The target is a DUF7736 domain-containing protein from Bacillota.

Target sequence: MTPREAIAKTESLWYEGKSPQEIVEFQLYEDRQCMPLELYQEAVVKVLGRPVFTHEYKEPEKLIAEYEAVMAADGSQSKQGHEMA

Starting nanobody, numbered sequentially along the chain: EVQLVESGGGVVQPGGSLRLSCAASGFTIRYFIMYWYRQAAGIERELIASISRRGSTDYVDSVKGRFTISRDNSENTMYLQMNSLRAEDTGLYYCARAKSGQQLAWEELGDDDYYWGQGTLVTVSS

Predicted structure:
């Protein structure tokens, strides 16, 4: 997503009223922050159930792999927006 | 170590087509947003296309409808299909990955914030 698109997305307040899992399901797969960083990081900590350090957010391979493992292990899959399609 | 190797450049007439490849090593391409840039002589590098972690694509207006970015995660390779080529498409084409997997919304990245390939030359001339 471009800087302009990311700013517009943030201003839409798309993340308000979303669960931590819904937030992570979208933002973890985006390169550009399109929400307040503190709220995103709080959601990641809640979903993974552990502290997450700043350098880990720069290493998407490990973070995405961990998130996908947590979702599979819980037998719970958050709404992905594509579940019905 | 992260490495990117472009190939598929060459000389083609206006209206022709080329397919560029970007072979990645040292990381799994699936987990990263990948970019194509180009550079004409005497001009700064220009972003032309990107592909997201989920496979969503984006293009600058000058190449929309003519260029298609794609990737094959099993081959760890990204592609740029270039159709209806024009003289102004002549330049050195680079694939790139940002060094950080996270950017601020308004952050502008400089050349030192990316891993780059060596580039592959595309020449469109009659």
């Amino acid at each position: 997503m471009t800087p302009r698109e990311a700013i517009a997305k943030t201003e839409s307040l798309w993340y308000e009223g979303k669960s931590p899992q819904e937030i992570v399901e979208f933002q973890l797969y985006e390169d550009r922050q399109c929400m307040p960083l503190e709220l995103y990081q709080e959601a990641v900590v809640k979903v993974l159930g552990r502290p997450v350090f700043t350098h880990e957010y720069k290493e998407p391979e490990k973070l995405i792999a961990e998130y996908e493992a947590v979702m599979a292990a819980d037998g719970s899959q958050s709404k992905q927006g594509h579940e019905m399609a | 170590e992260v490495q990117l190797v472009e190939s598929g450049g060459g000389v083609v007439q206006p209206g022709g087509s080329l397919r560029l490849s970007c072979a990645a090593s040292g990381f799994t391409i699936r987990y990263f947003i990948m970019y194509w840039y180009r550079q004409a002589a005497g001009i700064e590098r220009e972003l032309i296309a990107s592909i997201s972690r989920r496979g969503s694509t984006d293009y600058v207006d000058s190449v929309k409808g003519r260029f298609t970015i794609s990737r094959d995660n099993s081959e760890n390779t990204m592609y740029l299909q270039m159709n209806s080529l024009r003289a102004e498409d002549t330049g050195l084409y680079y694939c790139a990955r940002a060094k950080s997997g996270q950017q601020l919304a308004w952050e502008e990245l400089g050349d030192d914030d990316y891993y780059w390939g060596q580039g592959t030359l595309v020449t469109v001339s009659s």

All structures and binding outcomes here are computed predictions, with no affinity measurements behind them.

Trial 1 makes the change R54→Y in CDR2. The binder's arginine forms a salt bridge with target E25, hydrogen bonds to that residue's backbone and lies against target Y29. Predicted affinity is lower, and the starting design is kept. The variant cannot be placed reliably on the target, so its contacts are unknown. A likely cost is the positive charge, since tyrosine cannot form an ion pair with a glutamate.

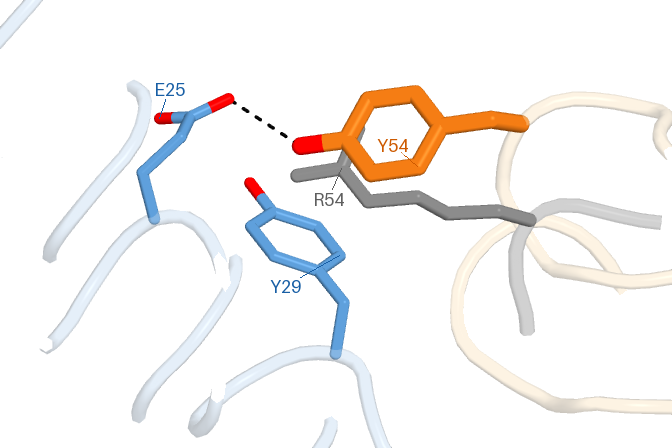
R54→Y beside target E25 and Y29, with the old side chain gray, the new one orange and the target's residues blue. Throughout, dashed lines are the polar contacts of just the one model drawn; the text follows the consensus of the predictions, so the two can differ.

Trial 2 makes Q102→L in CDR3, where the glutamine only brushes target D31, Q33, Y40 and Y57. Predicted binding is improved, and this becomes the best design so far. The leucine settles against target R32 and Y57. Binder Q103 also gains contact with R32, while binder A105 loses its contact with target A6. Leucine probably suits this site because it can cover the nonpolar parts of these side chains without burying a polar amide.

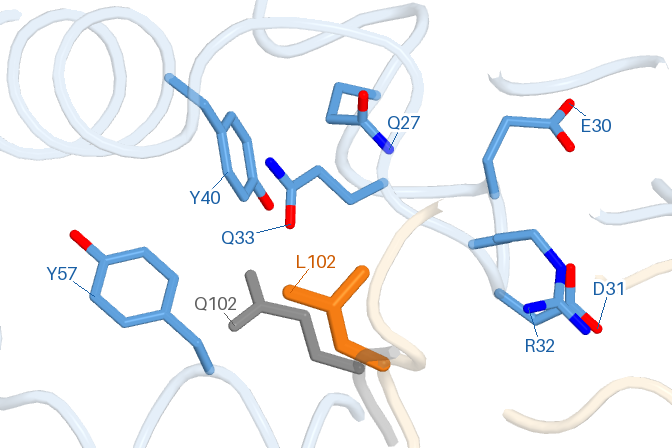
Q102→L among target D31, R32, Q33, Y40 and Y57.

Trial 3 combines R30→Y + G101→D + L102→H. In CDR1, R30 makes a salt bridge with target E68. In CDR3, G101 shares a backbone hydrogen bond with target K58, and L102 rests on target R32 and Y57. The combination is predicted to destabilize the complex and is dropped. Y30 still reaches E68 through a hydrogen bond, D101 meets target P60, and H102 only grazes target D31. Losing the ion pair or the leucine's packing could explain the result, but the three effects cannot be separated.

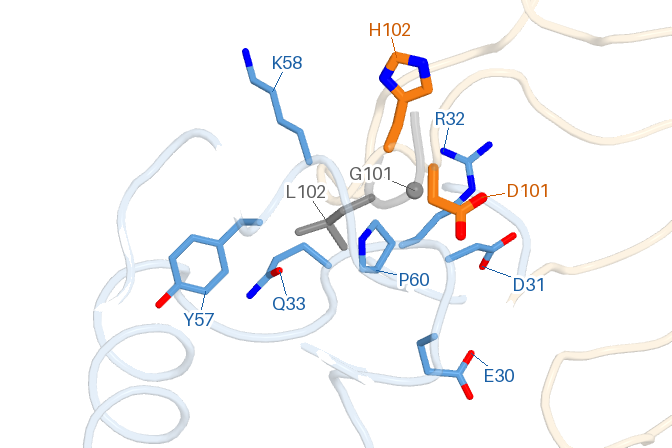
G101→D + L102→H with target D31, R32, Y57, K58 and P60.

Trial 4 changes two CDR1 neighbors, F32→Y + I33→K. The phenylalanine lies against target P60 and E61, and the isoleucine against target D31. The pair is expected to enhance affinity, and both changes join L102 in the best design so far. Y32 keeps the P60 contact, while K33 touches D31 and bonds to it through its own backbone. Binder R53 gains a salt bridge and a backbone hydrogen bond to D31, plus a bond to the backbone of target L28. In exchange, binder Y35 loses its bond to D31, and binder R54 its salt bridge with target E25. Lysine plausibly suits this acidic patch better than isoleucine, although neither change is tested alone.

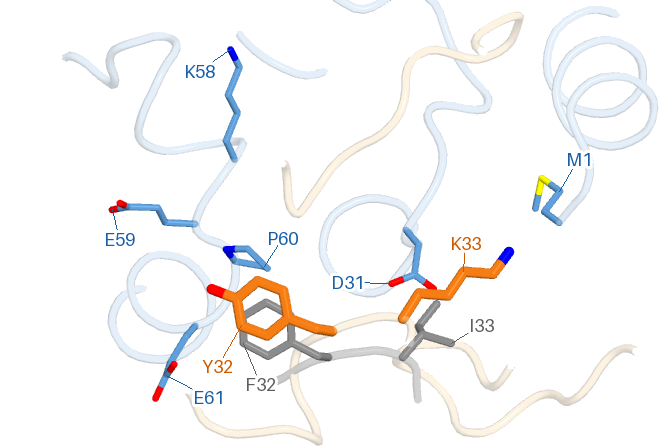
F32→Y + I33→K near target D31, P60 and E61.

Trial 5 tries Y32→V + R53→S + E107→D. Y32 contacts target P60, and the backbone of E107 bonds to target R32. R53 reaches across target L28, Y29, E30, D31 and P60. Predicted affinity is much lower, and no dependable bound arrangement emerges. Serine has neither the length nor the charge to replace R53, which makes that change a reasonable suspect, though the other two may contribute.

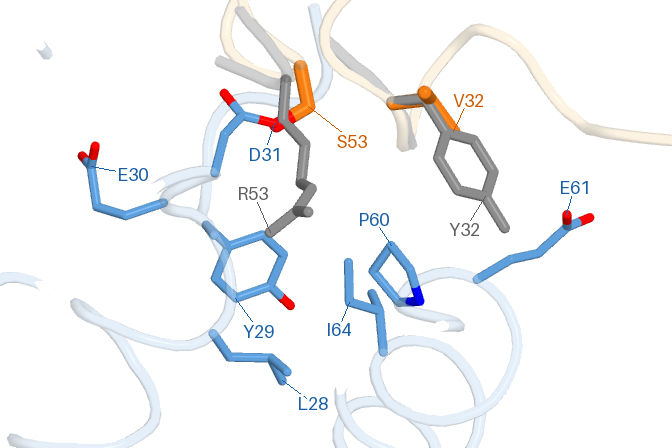
R53→S + Y32→V, laid onto the earlier design's pose, with target L28, Y29, E30, D31 and P60.

Trial 6 makes S100→W at a CDR3 position that sits against target K58. Predicted binding is reduced. Tryptophan touches the same lysine, and binder Y32 gains contact with target E61. However, binder K33 and R53 lose their backbone bonds to target D31, and R53 also loses its salt bridge there. The large ring may shift the neighboring loops without finding a new partner of its own.

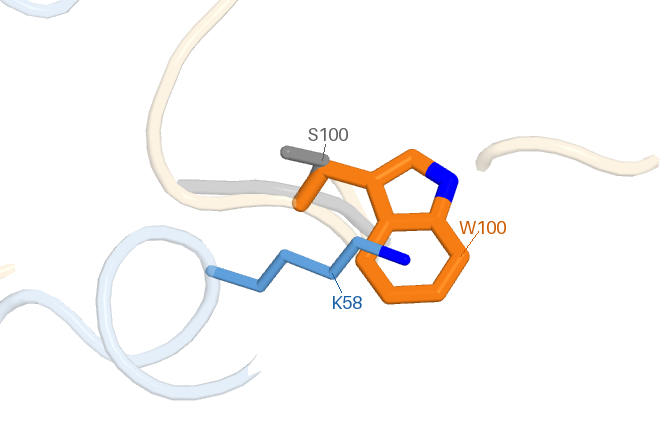
S100→W next to target K58.

Trial 7 pairs S100→H + A105→V. The serine contacts target K58, and the alanine's backbone bonds to target R32. Together the changes are predicted to destabilize the complex strongly. Both interactions nevertheless survive, V105 adds contacts with target A6, I7 and Q33, and binder W106 also reaches I7. The contacts do not explain this result, and they show that touching more of the target need not raise predicted affinity.

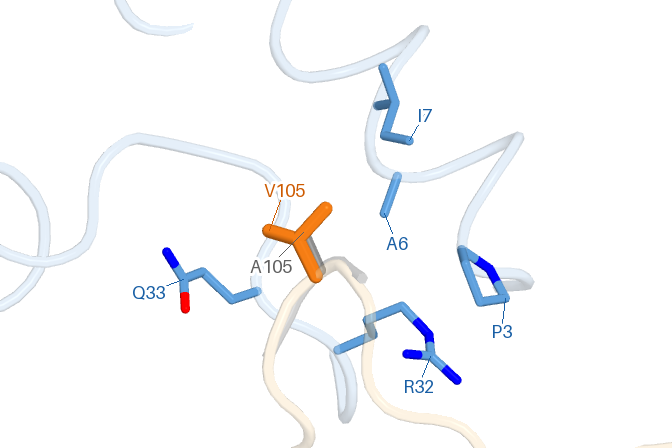
A105→V with target A6, I7, R32 and Q33.

Trial 8 tests L102→R, replacing the leucine that lies on target R32 and Y57. This change is expected to reduce affinity. The arginine keeps the Y57 contact but loses R32, and binder K33 and R53 lose their backbone bonds to target D31. A positive charge may be unwelcome beside R32. Together with the earlier glutamine, this suggests that the site prefers a nonpolar side chain.

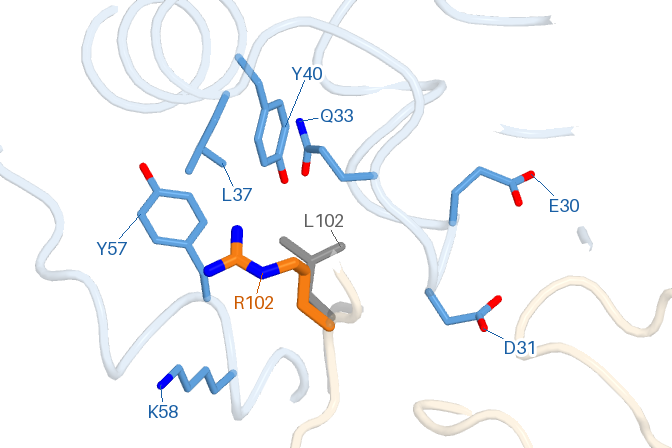
L102→R among target D31, Q33, Y40, Y57 and K58.

Trial 9 makes F27→L + L102→V + Q103→F. F27 only skims target E61, while L102 contacts target R32 and Y57. Q103 leans on R32 and pairs its backbone with those of target D31 and Q33. Predicted binding is greatly reduced, and the binder's position is too uncertain to assign contacts. Valine may be too short to replace leucine, or phenylalanine may disturb the backbone pairing. An effect of F27→L on the shape of CDR1 is also possible.

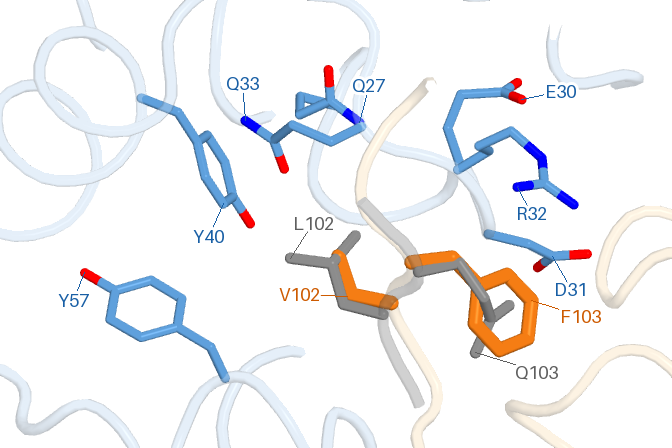
L102→V + Q103→F with target D31, R32, Q33 and Y57.

Trial 10 makes G101→Y, at the glycine whose backbone bonds to that of target K58. Predicted affinity is far lower, with no trustworthy model of the complex. Glycine fits tight spaces and adopts backbone angles that other residues resist. A tyrosine here probably crowds the target or reshapes CDR3, so even a backbone contact can depend on the choice of side chain.

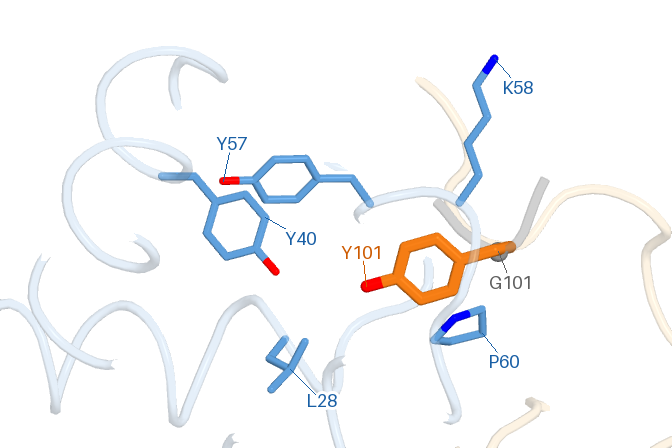
G101→Y near target L28, Y40, Y57, K58 and P60.

Trial 11 combines Y32→K + A105→W + W106→F. Y32 rests on target P60, A105 bonds through its backbone to target R32, and W106 has only glancing contact with target P3 and R32. The set is expected to reduce affinity sharply. K32 touches target E61 in place of P60, and F106 stays peripheral. W105 spreads over target I7, Q33, M35 and P36 but gives up the bond to R32. Elsewhere, hydrogen bonds to target E61 and D31 disappear, although binder K33 gains a salt bridge with D31. Bulk at 105 may displace the loop, but this trial does not isolate it.

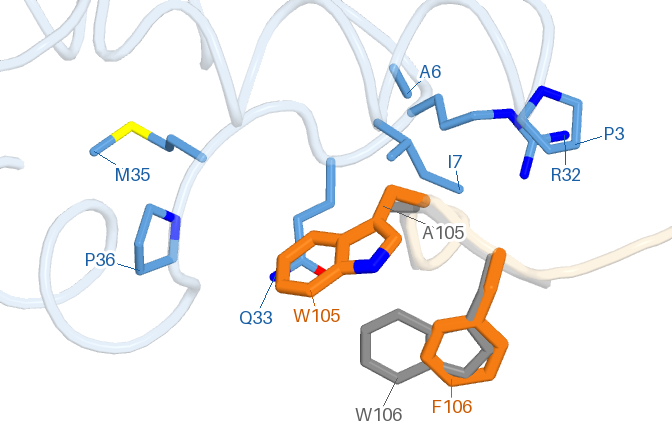
A105→W + W106→F with target P3, I7, R32, Q33, M35 and P36.

Trial 12 makes A105→S, again at the alanine whose backbone bonds to target R32. Predicted binding is essentially unchanged, so alanine stays. Serine preserves that bond and adds one to the backbone of target Q33. The extra bond may only repay the cost of taking the hydroxyl out of water.

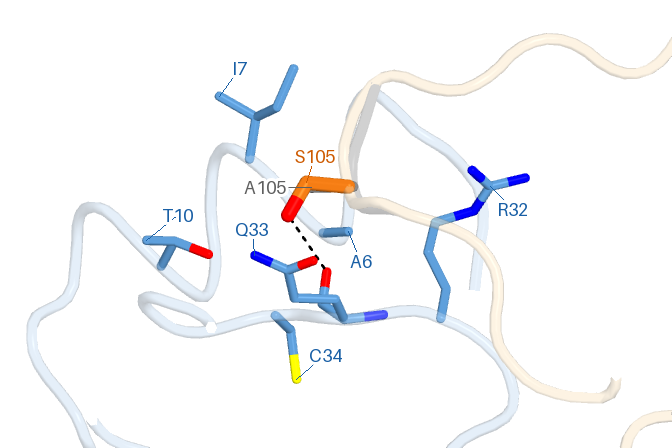
A105→S beside target A6, I7, R32 and Q33.

Trial 13 tests W106→L, where the tryptophan lightly brushes target P3 and R32. Predicted affinity is about the same, and the change is not carried forward. Leucine makes a contact with target I7. The position appears to lie at the rim of the interface, where the large ring contributes little.

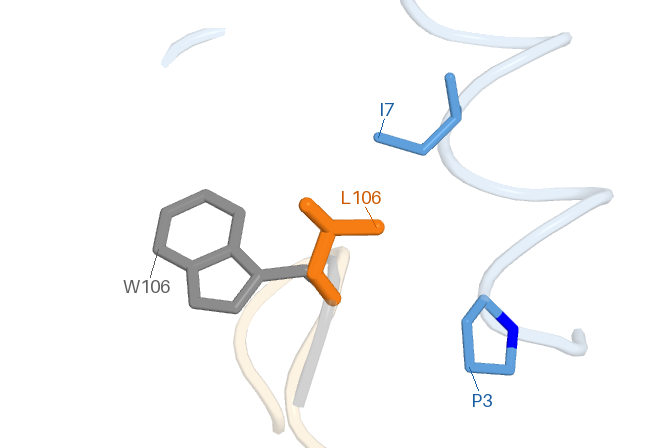
W106→L near target P3 and I7.

Trial 14 makes Y32→F + R54→T + W106→G. Y32 contacts target P60, and W106 hardly meets the target. In the best design so far, R54 bonds to the backbone of target F26, lies along target Y29 and E30, and forms a salt bridge with E30. Predicted affinity is much lower, and the variant has no well-defined placement. Removing R54 is a plausible cause, given trial 1, although the other changes could add to the loss.

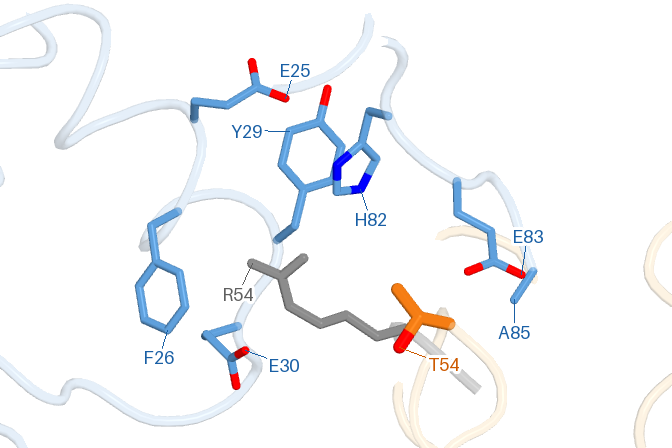
R54→T, laid onto the earlier design's pose, with target E25, F26, Y29 and E30.

Trial 15 makes R54→E alone, at the arginine that engages target F26, Y29 and E30. The change is predicted to destabilize the complex. Glutamate retains only the Y29 contact. Binder K33 and R53 also lose their backbone bonds to target D31, and R53 loses its salt bridge. A negative side chain probably fits poorly near target E25 and E30, and every replacement tried at 54 has removed the positive charge that complements them.

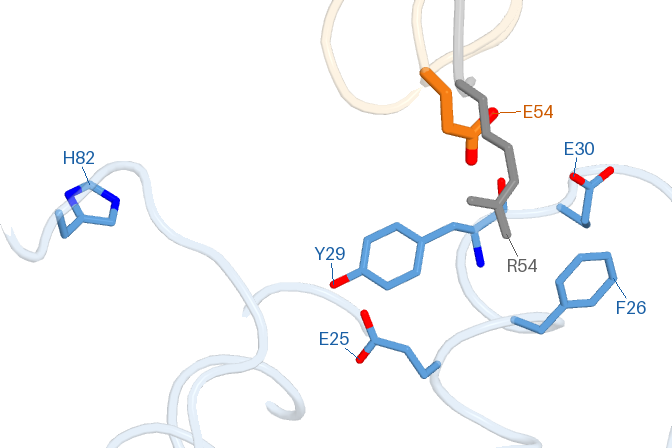
R54→E beside target E25, F26, Y29 and E30.

Trial 16 makes L102→I + L104→P + A105→P in CDR3. L102 sits against target R32 and Y57, and the backbones of L104 and A105 both bond to R32. Predicted binding is strongly reduced. I102 contacts target Q33 and Y57, and P104 keeps its bond. P105 touches target A6 and Q33 but no longer bonds to R32, and hydrogen bonds from the other loops to target D31 and F26 are lost. Consecutive prolines restrict the backbone and may force an unsuitable loop shape, though the isoleucine could matter too.

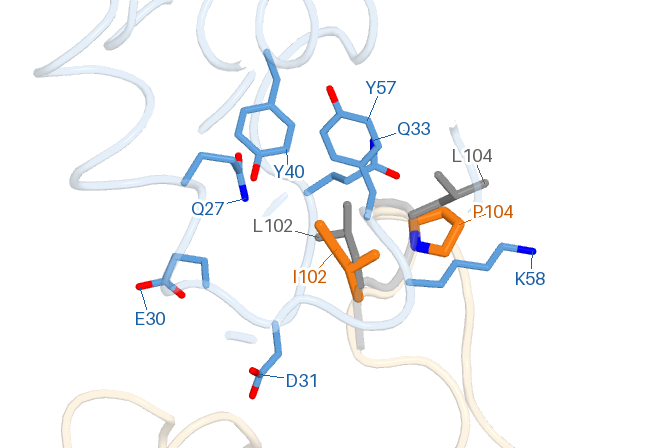
L102→I + L104→P with target D31, Q33, Y40 and Y57.

Trial 17 combines Y31→T + S52→F + W106→G. Y31 lies against target E61 and I64, S52 grazes target D31, and W106 skims target P3 and R32. Predicted affinity is higher, and all three changes are kept. T31 holds the same partners as tyrosine, while F52 and G106 make only faint contact. Elsewhere, binder T28 gains packing against target E61, binder L102 against target Q33, and binder R54 regains its salt bridge with target E25. The backbone bonds from binder K33 and R53 to target D31 are lost, as is the R53 salt bridge, so these appear dispensable. A small adjustment of the whole interface may explain the gain, which cannot be assigned to one change.

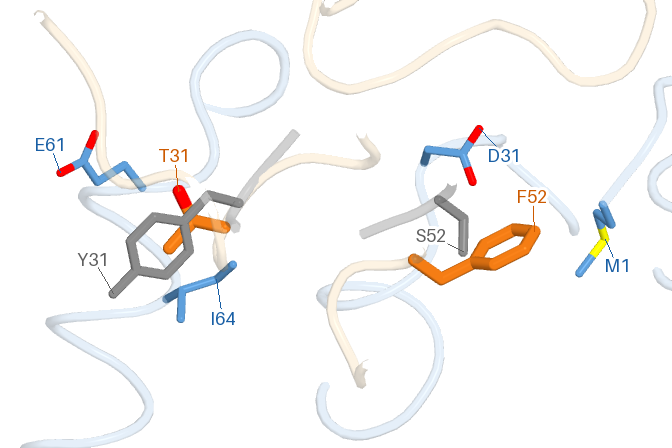
Y31→T + S52→F with target M1, D31, E61 and I64.

The design from trial 17 is the best overall, carrying Y31→T + F32→Y + I33→K + S52→F + Q102→L + W106→G. Its predicted affinity is much higher than that of the start, and its interface is modelled with moderate confidence.

Final sequence: EVQLVESGGGVVQPGGSLRLSCAASGFTIRTYKMYWYRQAAGIERELIASIFRRGSTDYVDSVKGRFTISRDNSENTMYLQMNSLRAEDTGLYYCARAKSGLQLAGEELGDDDYYWGQGTLVTVSS

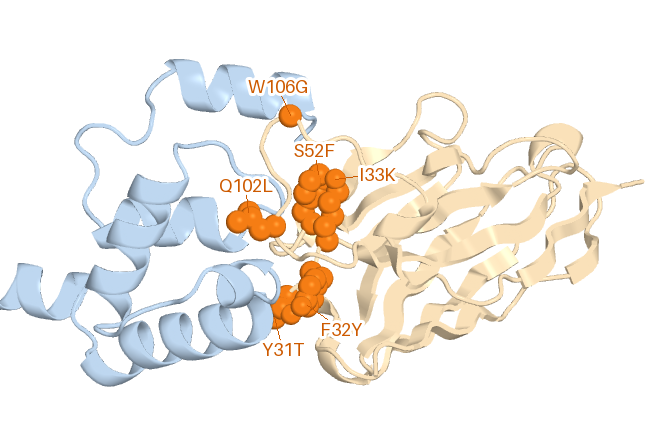
The whole final complex, with the target pale blue, the binder pale orange and the side chains that differ from the start as orange spheres.

Against this target, the predictions favor positive side chains in CDR1 and CDR2 facing the acidic surface. Binder R30 pairs with target E68, K33 with target D31 and R54 with target E25, while R53 spans target residues L28 to D31. The evidence is most direct for arginine at 54. Beside these charges, binder T31 and Y32 cover target P60, E61 and I64.

In CDR3, the predictions favor a small residue at 100, glycine at 101 and leucine at 102 against target R32 and Y57. They also favor a loop shape that lets the backbone at 103 bond to target D31 and Q33, and at 104, 105 and 107 to target R32. Alanine or serine suits 105, and 106 tolerates smaller side chains. They argue against removing the charge at 54, adding bulk at 100 or 101, and putting polar or charged residues at 102. Less certainly, because these changes come only in combinations, they also disfavor shortening R53, larger residues at 105 and prolines at 104 and 105.